The target is a peptidase from Paenibacillus. Its binding site combines arginine-rich helices with loops bearing aromatic side chains.

Target sequence: MRLTDIKRTYQAVYSLGSNCYPAQRLERYGLRPYSGVIDWMYSNSIPGLCLLLRNRFAGFMYSDHIEVDGTEFNGHNYSLLDRVYGVQSVHDFLVADQLEGIVRKYPEFQQTLQRRIARFLRNIEQAEWIFFFRLHASHEEAAALEAALASIVRHQFRLLVVNPRADRRIVELDWPLAHTCAVEAPIAWDAESDQAWNELFAGIRYEALPG

Starting binder, a helical miniprotein of 94 residues: MSYSEASLDSPAERVLYRYLEAFADDLGLDSREEIDRMFDFIRDFFVAEVAEGEAEKLEGMSPAELYVELGADIDILVGQARDDDEDEAARRRR

The predicted pose of the binder on its target:
């Protein structure tokens, strides 16, 4: 579908990865009134993300799913991989608190995560229109992600897929997807790339659910 | 609380405050009070986790250069500070 076909008001808005970038752009445009489940995580596996969605986040980041697989954020944060879903927490656990800090903070991490999941599941049931935004997907991956979303979303949704491009142009990809608009756009943090993002998000609005 | 760059002793804090002032409109900070509140929320995280060891170099940069160097990181901190879950706010108060 075309970029103009996603320009509407939505009652819920979510990043679907692949990293923190979608949440950052949503924030700058007033499209992030609450925390999404994976906003500050890496979700490079589309099959893993599709499984996570279809399972309604069952077992997500449970202790038997997770391992420390590295560090991020200039070495200040641990990366925790959920081995079942292929999703990494990269902003939740400090290296300075050591590995025992993970054990100590894990209950609070899960409590916060479960509240974000509960909000997400309420929104996929109740919202008439949901905007999903993903950085990085092939045509086949976007089709799989759309199908996973369609399997859980009660009403209507749109998925925006942005694939990075080097020049400062937006290029619409003419993928024959019923609910998904795919574009190439610049993703650098500079004034010229920001003009492309002004165009991408122009006419996309958030309005909270009644009551 | 009201701040000025001259009142901040830390180079990293001066960099952060100058950034928040320069990009307040882009960040949806519509008043001095909102800028100061955001500064208070993220200053310790920024100093410890983003600016460590680089503060004097960063202090020499223009707003446009700071946006290139710090925009992604500051946007993460701002987004995390704005998380509206009650347990997120309670976690920050502990």

All structures and binding effects here are computed, and none is measured. Each candidate mutates the incumbent, the best design so far, and only improvements carry forward.

Binder Glu49 rests against target Phe73 and His76, while binder Val68 grazes target Trp189. Can you tell me whether E49A/V68A improves or worsens binding?

Prediction: It improves binding and becomes the incumbent. Both alanines keep those contacts, and the Ala49 backbone hydrogen-bonds to target Asn74 and His76. Smaller side chains may allow a closer approach, though neither mutation is tested alone.

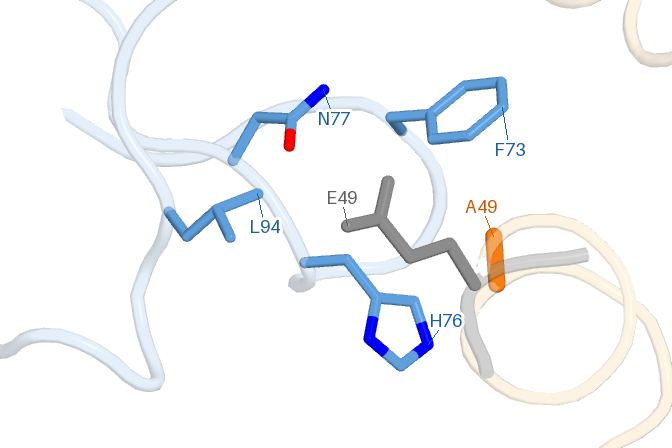
E49A near target Phe73 and His76, with the old side chain gray, the new orange and target residues blue. Each close-up shows one of several predicted models, with close polar atoms joined by dashes; some don't hold up in repeat predictions, and the text doesn't count them.

Binder Tyr67 lies against target Arg28, Trp189, Asp190 and Asp194; binder Arg82 pairs with target Glu27. Is binding better after Y67E/R82D, or not?

Prediction: It is far worse, with no reliable bound arrangement. Both new acids would face acidic target residues, suggesting repulsion.

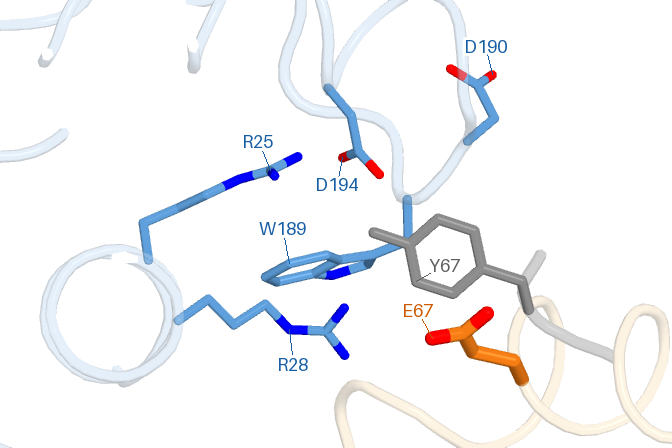
Y67E near target Arg28, Trp189 and Asp194.

Binder Asp75 touches target Gln24 and forms a salt bridge with target Arg28; binder Gly79 skims target Arg32 and Trp40. Does D75G/G79R bring stronger binding than the incumbent's?

Prediction: No, binding weakens greatly, and no convincing complex emerges. An added arginine may be unwelcome beside target Arg32.

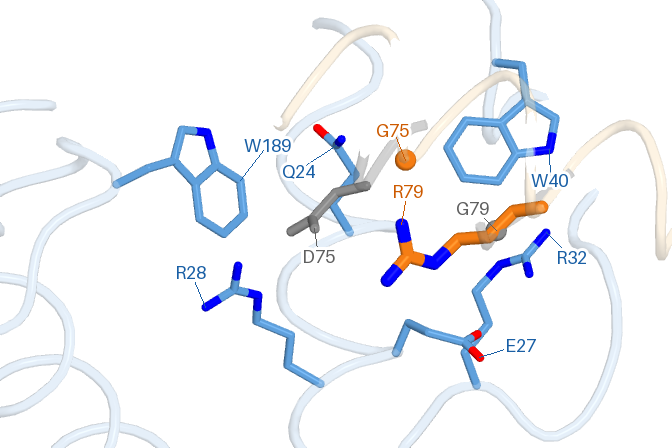
D75G/G79R near target Gln24, Arg28, Arg32 and Trp40.

Consider binder Asp75 alone, still meeting target Gln24 and Arg28. Would D75S make the binder better?

Prediction: Probably, yes, and it carries forward. Ser75 gives up the salt bridge and hydrogen-bonds to Gln24, while binder Tyr67 replaces binder Tyr19 in hydrogen-bonding to Arg28. A small, neutral side chain seems to suit this spot.

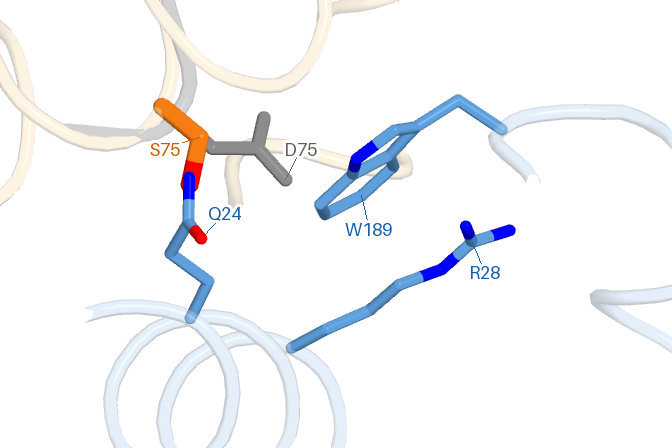
D75S near target Gln24 and Arg28.

Binder Tyr67 now hydrogen-bonds to target Arg28 and Asp194, and binder Asp73 leans on target Phe73. Would Y67D/D73R lose grip on the target?

Prediction: Yes, its grip would loosen sharply, leaving no dependable placement. An acid facing Asp194 is again a suspect, but the arginine could contribute.

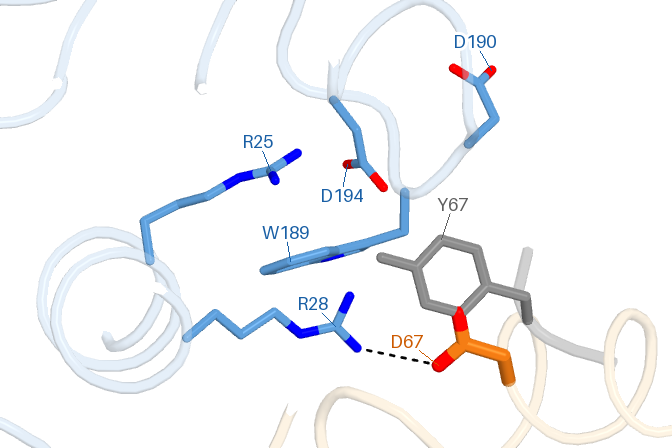
Y67D near target Arg28, Trp189 and Asp194.

Binder Ser75 hydrogen-bonds to target Gln24; binder Ile76 nestles among target Cys20, Gln24, Trp40 and His91. Does the binder bind better with S75G/I76V?

Prediction: No, about the same. Contact with Gln24 fades at both positions, but valine retains the other three partners, which may be enough.

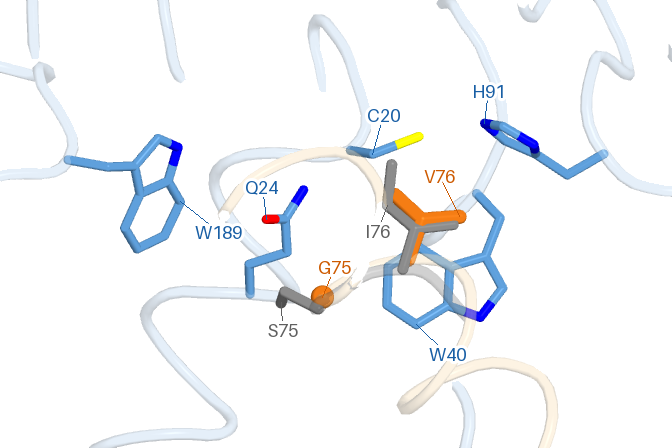
S75G/I76V near target Cys20, Gln24, Trp40 and His91.

Binder Gly71 only brushes target Gln24 and Trp189. Can you tell me whether G71L improves or worsens binding?

Prediction: It worsens it greatly. Leucine settles against Trp189, while binder Tyr67 loses its contact with that ring. The added bulk probably displaces a useful neighbor.

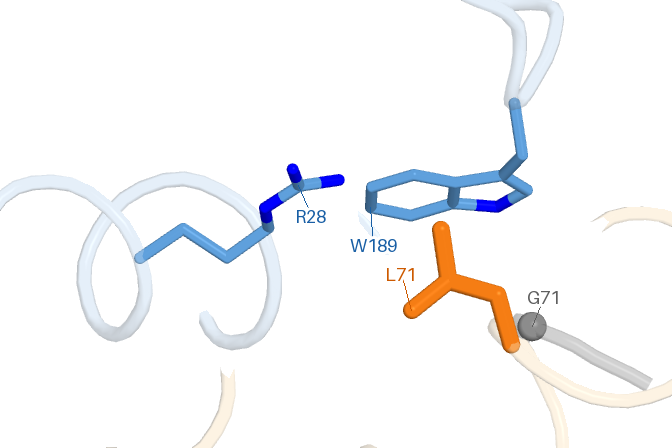
G71L near target Arg28 and Trp189.

Binder Gln80 touches target Trp40 and hydrogen-bonds to the backbone of target His91. Binder Asp83 pairs with target Arg32 and hydrogen-bonds to target Ser35 and Trp40. Is binding better after Q80M/D83Y, or not?

Prediction: It is worse. Methionine keeps the packing without the hydrogen bond, and tyrosine lies along target Arg32, Pro33 and Tyr34, bonding to the Arg32 backbone. That apparently cannot replace the lost polar network.

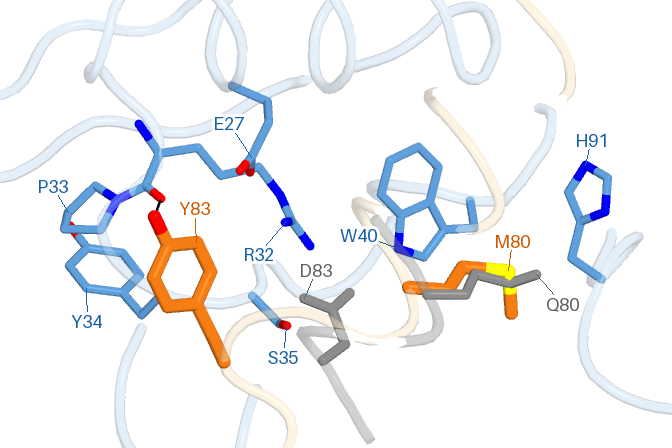
Q80M/D83Y near target Arg32, Ser35, Trp40 and His91.

Binder Phe45 sits against target Phe73, His76 and Leu94; binder Arg91 pairs with target Glu108. Does F45Y/R91Y bring stronger binding?

Prediction: No, binding roughly matches the incumbent's. Tyr45 trades His76 for a hydrogen bond to target Asn77, and Tyr91 finds no lasting partner. Gains and losses may cancel.

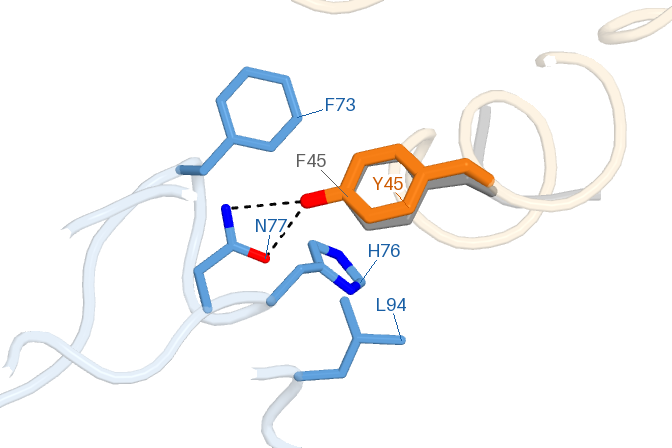
F45Y near target Phe73, His76, Asn77 and Leu94.

Binder Phe45 occupies that same patch, and binder Tyr67 spans target Arg28, Trp189, Asp190 and Asp194. Would F45H/Y67R make the binder better?

Prediction: Probably not; it looks unchanged. Histidine merely grazes target Leu94. Arginine touches Trp189 and forms a salt bridge with Asp194, though close to the positive target Arg25 and Arg28. The bridge may offset the lost packing.

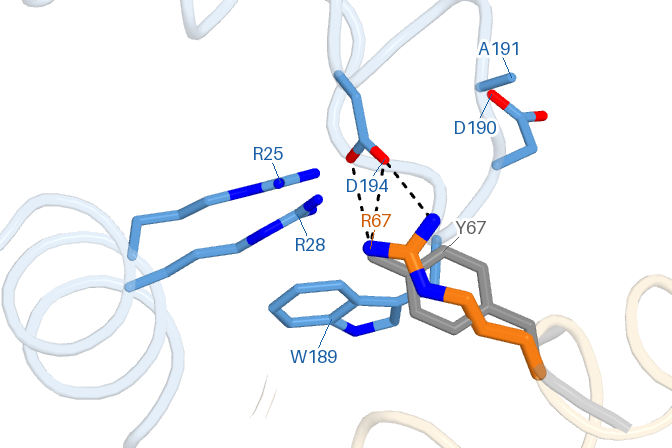
Y67R near target Arg25, Arg28, Trp189 and Asp194.

Binder Ala48 scarcely reaches target His76, while binder Asp83 engages target Arg32, Ser35 and Trp40. Would A48K/D83L lose grip?

Prediction: Yes, its grip would loosen severely, with no trustworthy bound structure. Leucine cannot make aspartate's polar bonds, a plausible cause, although lysine may also crowd the interface.

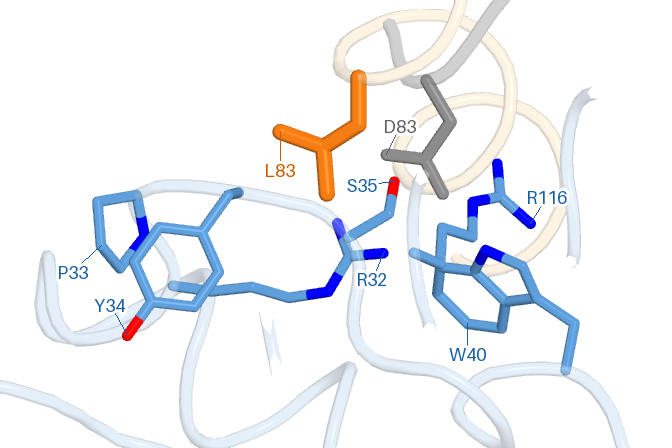
D83L near target Arg32, Ser35 and Trp40.

Binder Gly79 makes only faint contact with target Arg32 and Trp40. Does the binder bind better with G79W?

Prediction: No, about the same. Tryptophan spreads over target Gln24, Glu27, Arg28 and Trp40, while binder Ser75 loses its packing against Gln24. There seems to be room for bulk, but no net reward.

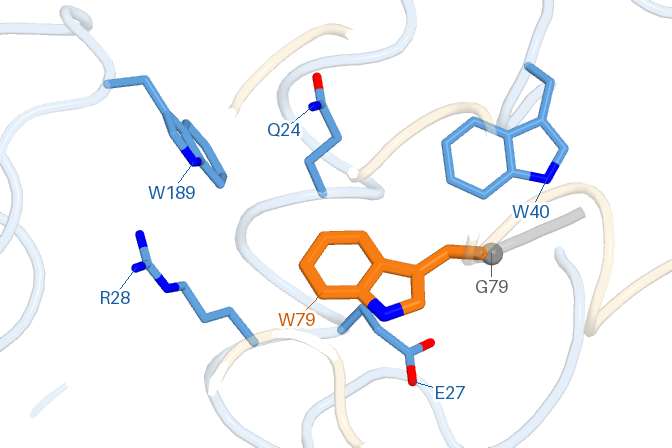
G79W near target Gln24, Glu27, Arg28 and Trp40.

Binder Phe45 covers target Phe73, His76 and Leu94; binder Tyr67 hydrogen-bonds to target Arg28 and Asp194. Can you tell me whether F45L/Y67M improves or worsens binding?

Prediction: It worsens it greatly. Leucine just reaches Leu94, and methionine keeps only target Trp189. Two patches are probably weakened together, with no new salt bridge to compensate.

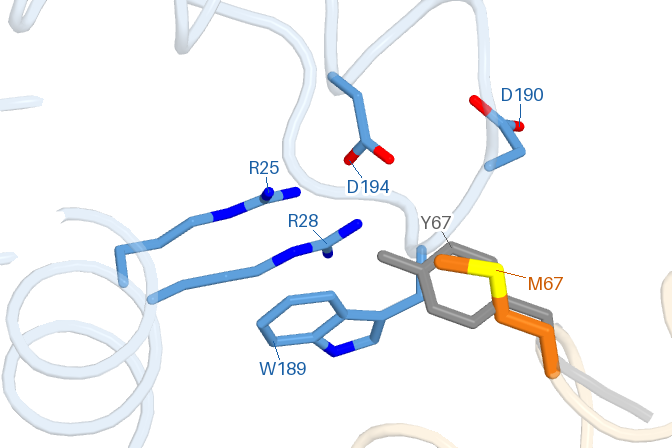
Y67M near target Arg28, Trp189 and Asp194.

Binder Phe41 has no lasting target contact, while binder Tyr67 meets target Arg28, Trp189, Asp190 and Asp194. Is binding better after F41K/Y67R, or not?

Prediction: Better, yes, and this becomes the incumbent. Arg67 again touches Trp189 and pairs with Asp194, this time with binder Phe45 intact. That pairing may explain the gain, but Lys41, which also lacks a steady partner, could act indirectly.

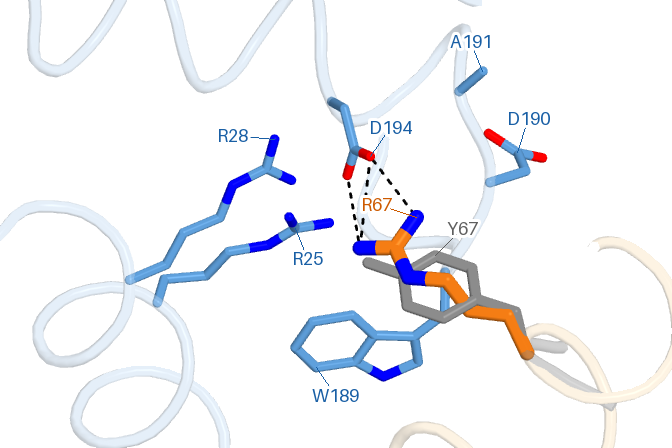
Y67R near target Trp189, Asp190 and Asp194.

Binder Arg67 pairs with target Asp194 yet sits close to target Arg25 and Arg28. Does R67D bring stronger binding?

Prediction: No, binding weakens sharply. Aspartate gains a salt bridge to Arg28 but loses Asp194 and target Trp189. As with the earlier acids here, the likely lesson is that complementing Asp194 matters more than complementing the arginines.

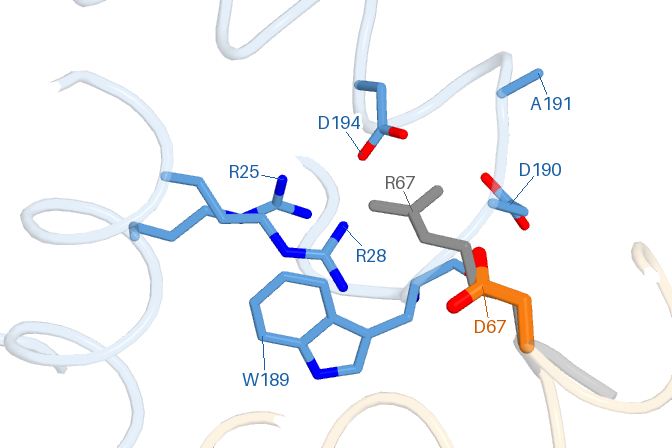
R67D near target Arg25, Arg28, Trp189 and Asp194.

Binder Phe45 still contacts target Phe73, His76 and Leu94; binder Asp87 touches target Thr112 and pairs with target Arg115 and Arg116. Would F45H/D87L make the binder better?

Prediction: Probably not; it looks far worse, and its placement is uncertain. Losing salt bridges along with aromatic packing may be too much, though their shares cannot be separated.

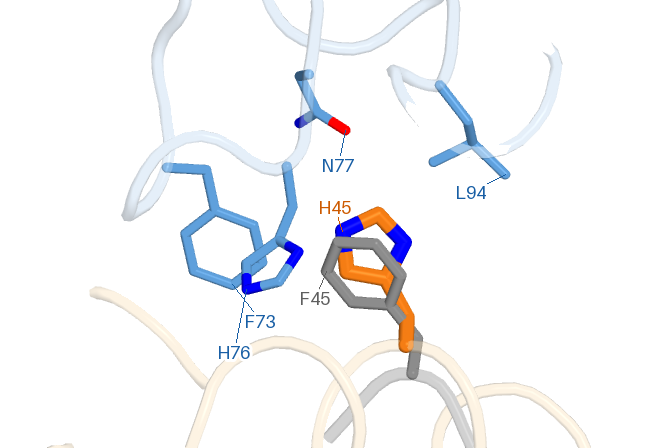
F45H near target Phe73, His76 and Leu94.

The best design overall carries F41K/E49A/Y67R/V68A/D75S. It is predicted to bind far better than the start, through a confidently modelled interface.

Final sequence: MSYSEASLDSPAERVLYRYLEAFADDLGLDSREEIDRMFDKIRDFFVAAVAEGEAEKLEGMSPAELRAELGADISILVGQARDDDEDEAARRRR

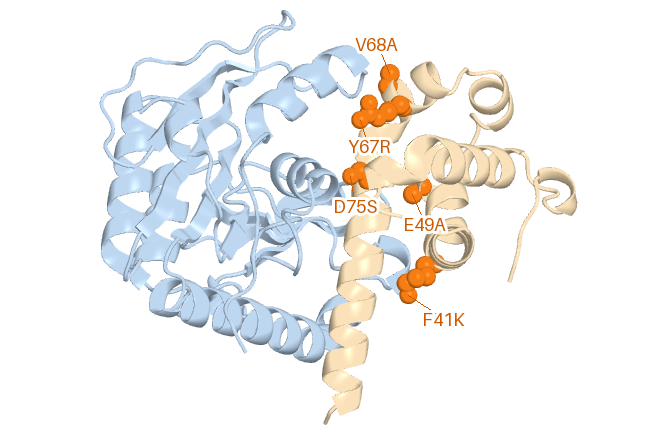
The final complex, with the target pale blue, the binder pale orange and side chains differing from the start as orange spheres.

The predictions favor an interface carried mainly by the binder's fourth helix. Position 67 wants arginine or tyrosine to reach target Trp189 and Asp194. Position 75 suits serine beside target Gln24, and position 76 a branched hydrophobic residue against target Cys20, Trp40 and His91. Further along, binder Gln80, Arg82, Asp83 and Asp87 supply hydrogen bonds and matching charges, although each is tested only in paired mutations. On the binder's second helix, phenylalanine or tyrosine at 45 and alanine at 49 suit the patch around target Phe73.

The predictions argue against an acid at binder position 67, leucine's bulk at 71 and, less certainly, arginine at 79 or hydrophobic replacements for the aspartates at 83 and 87.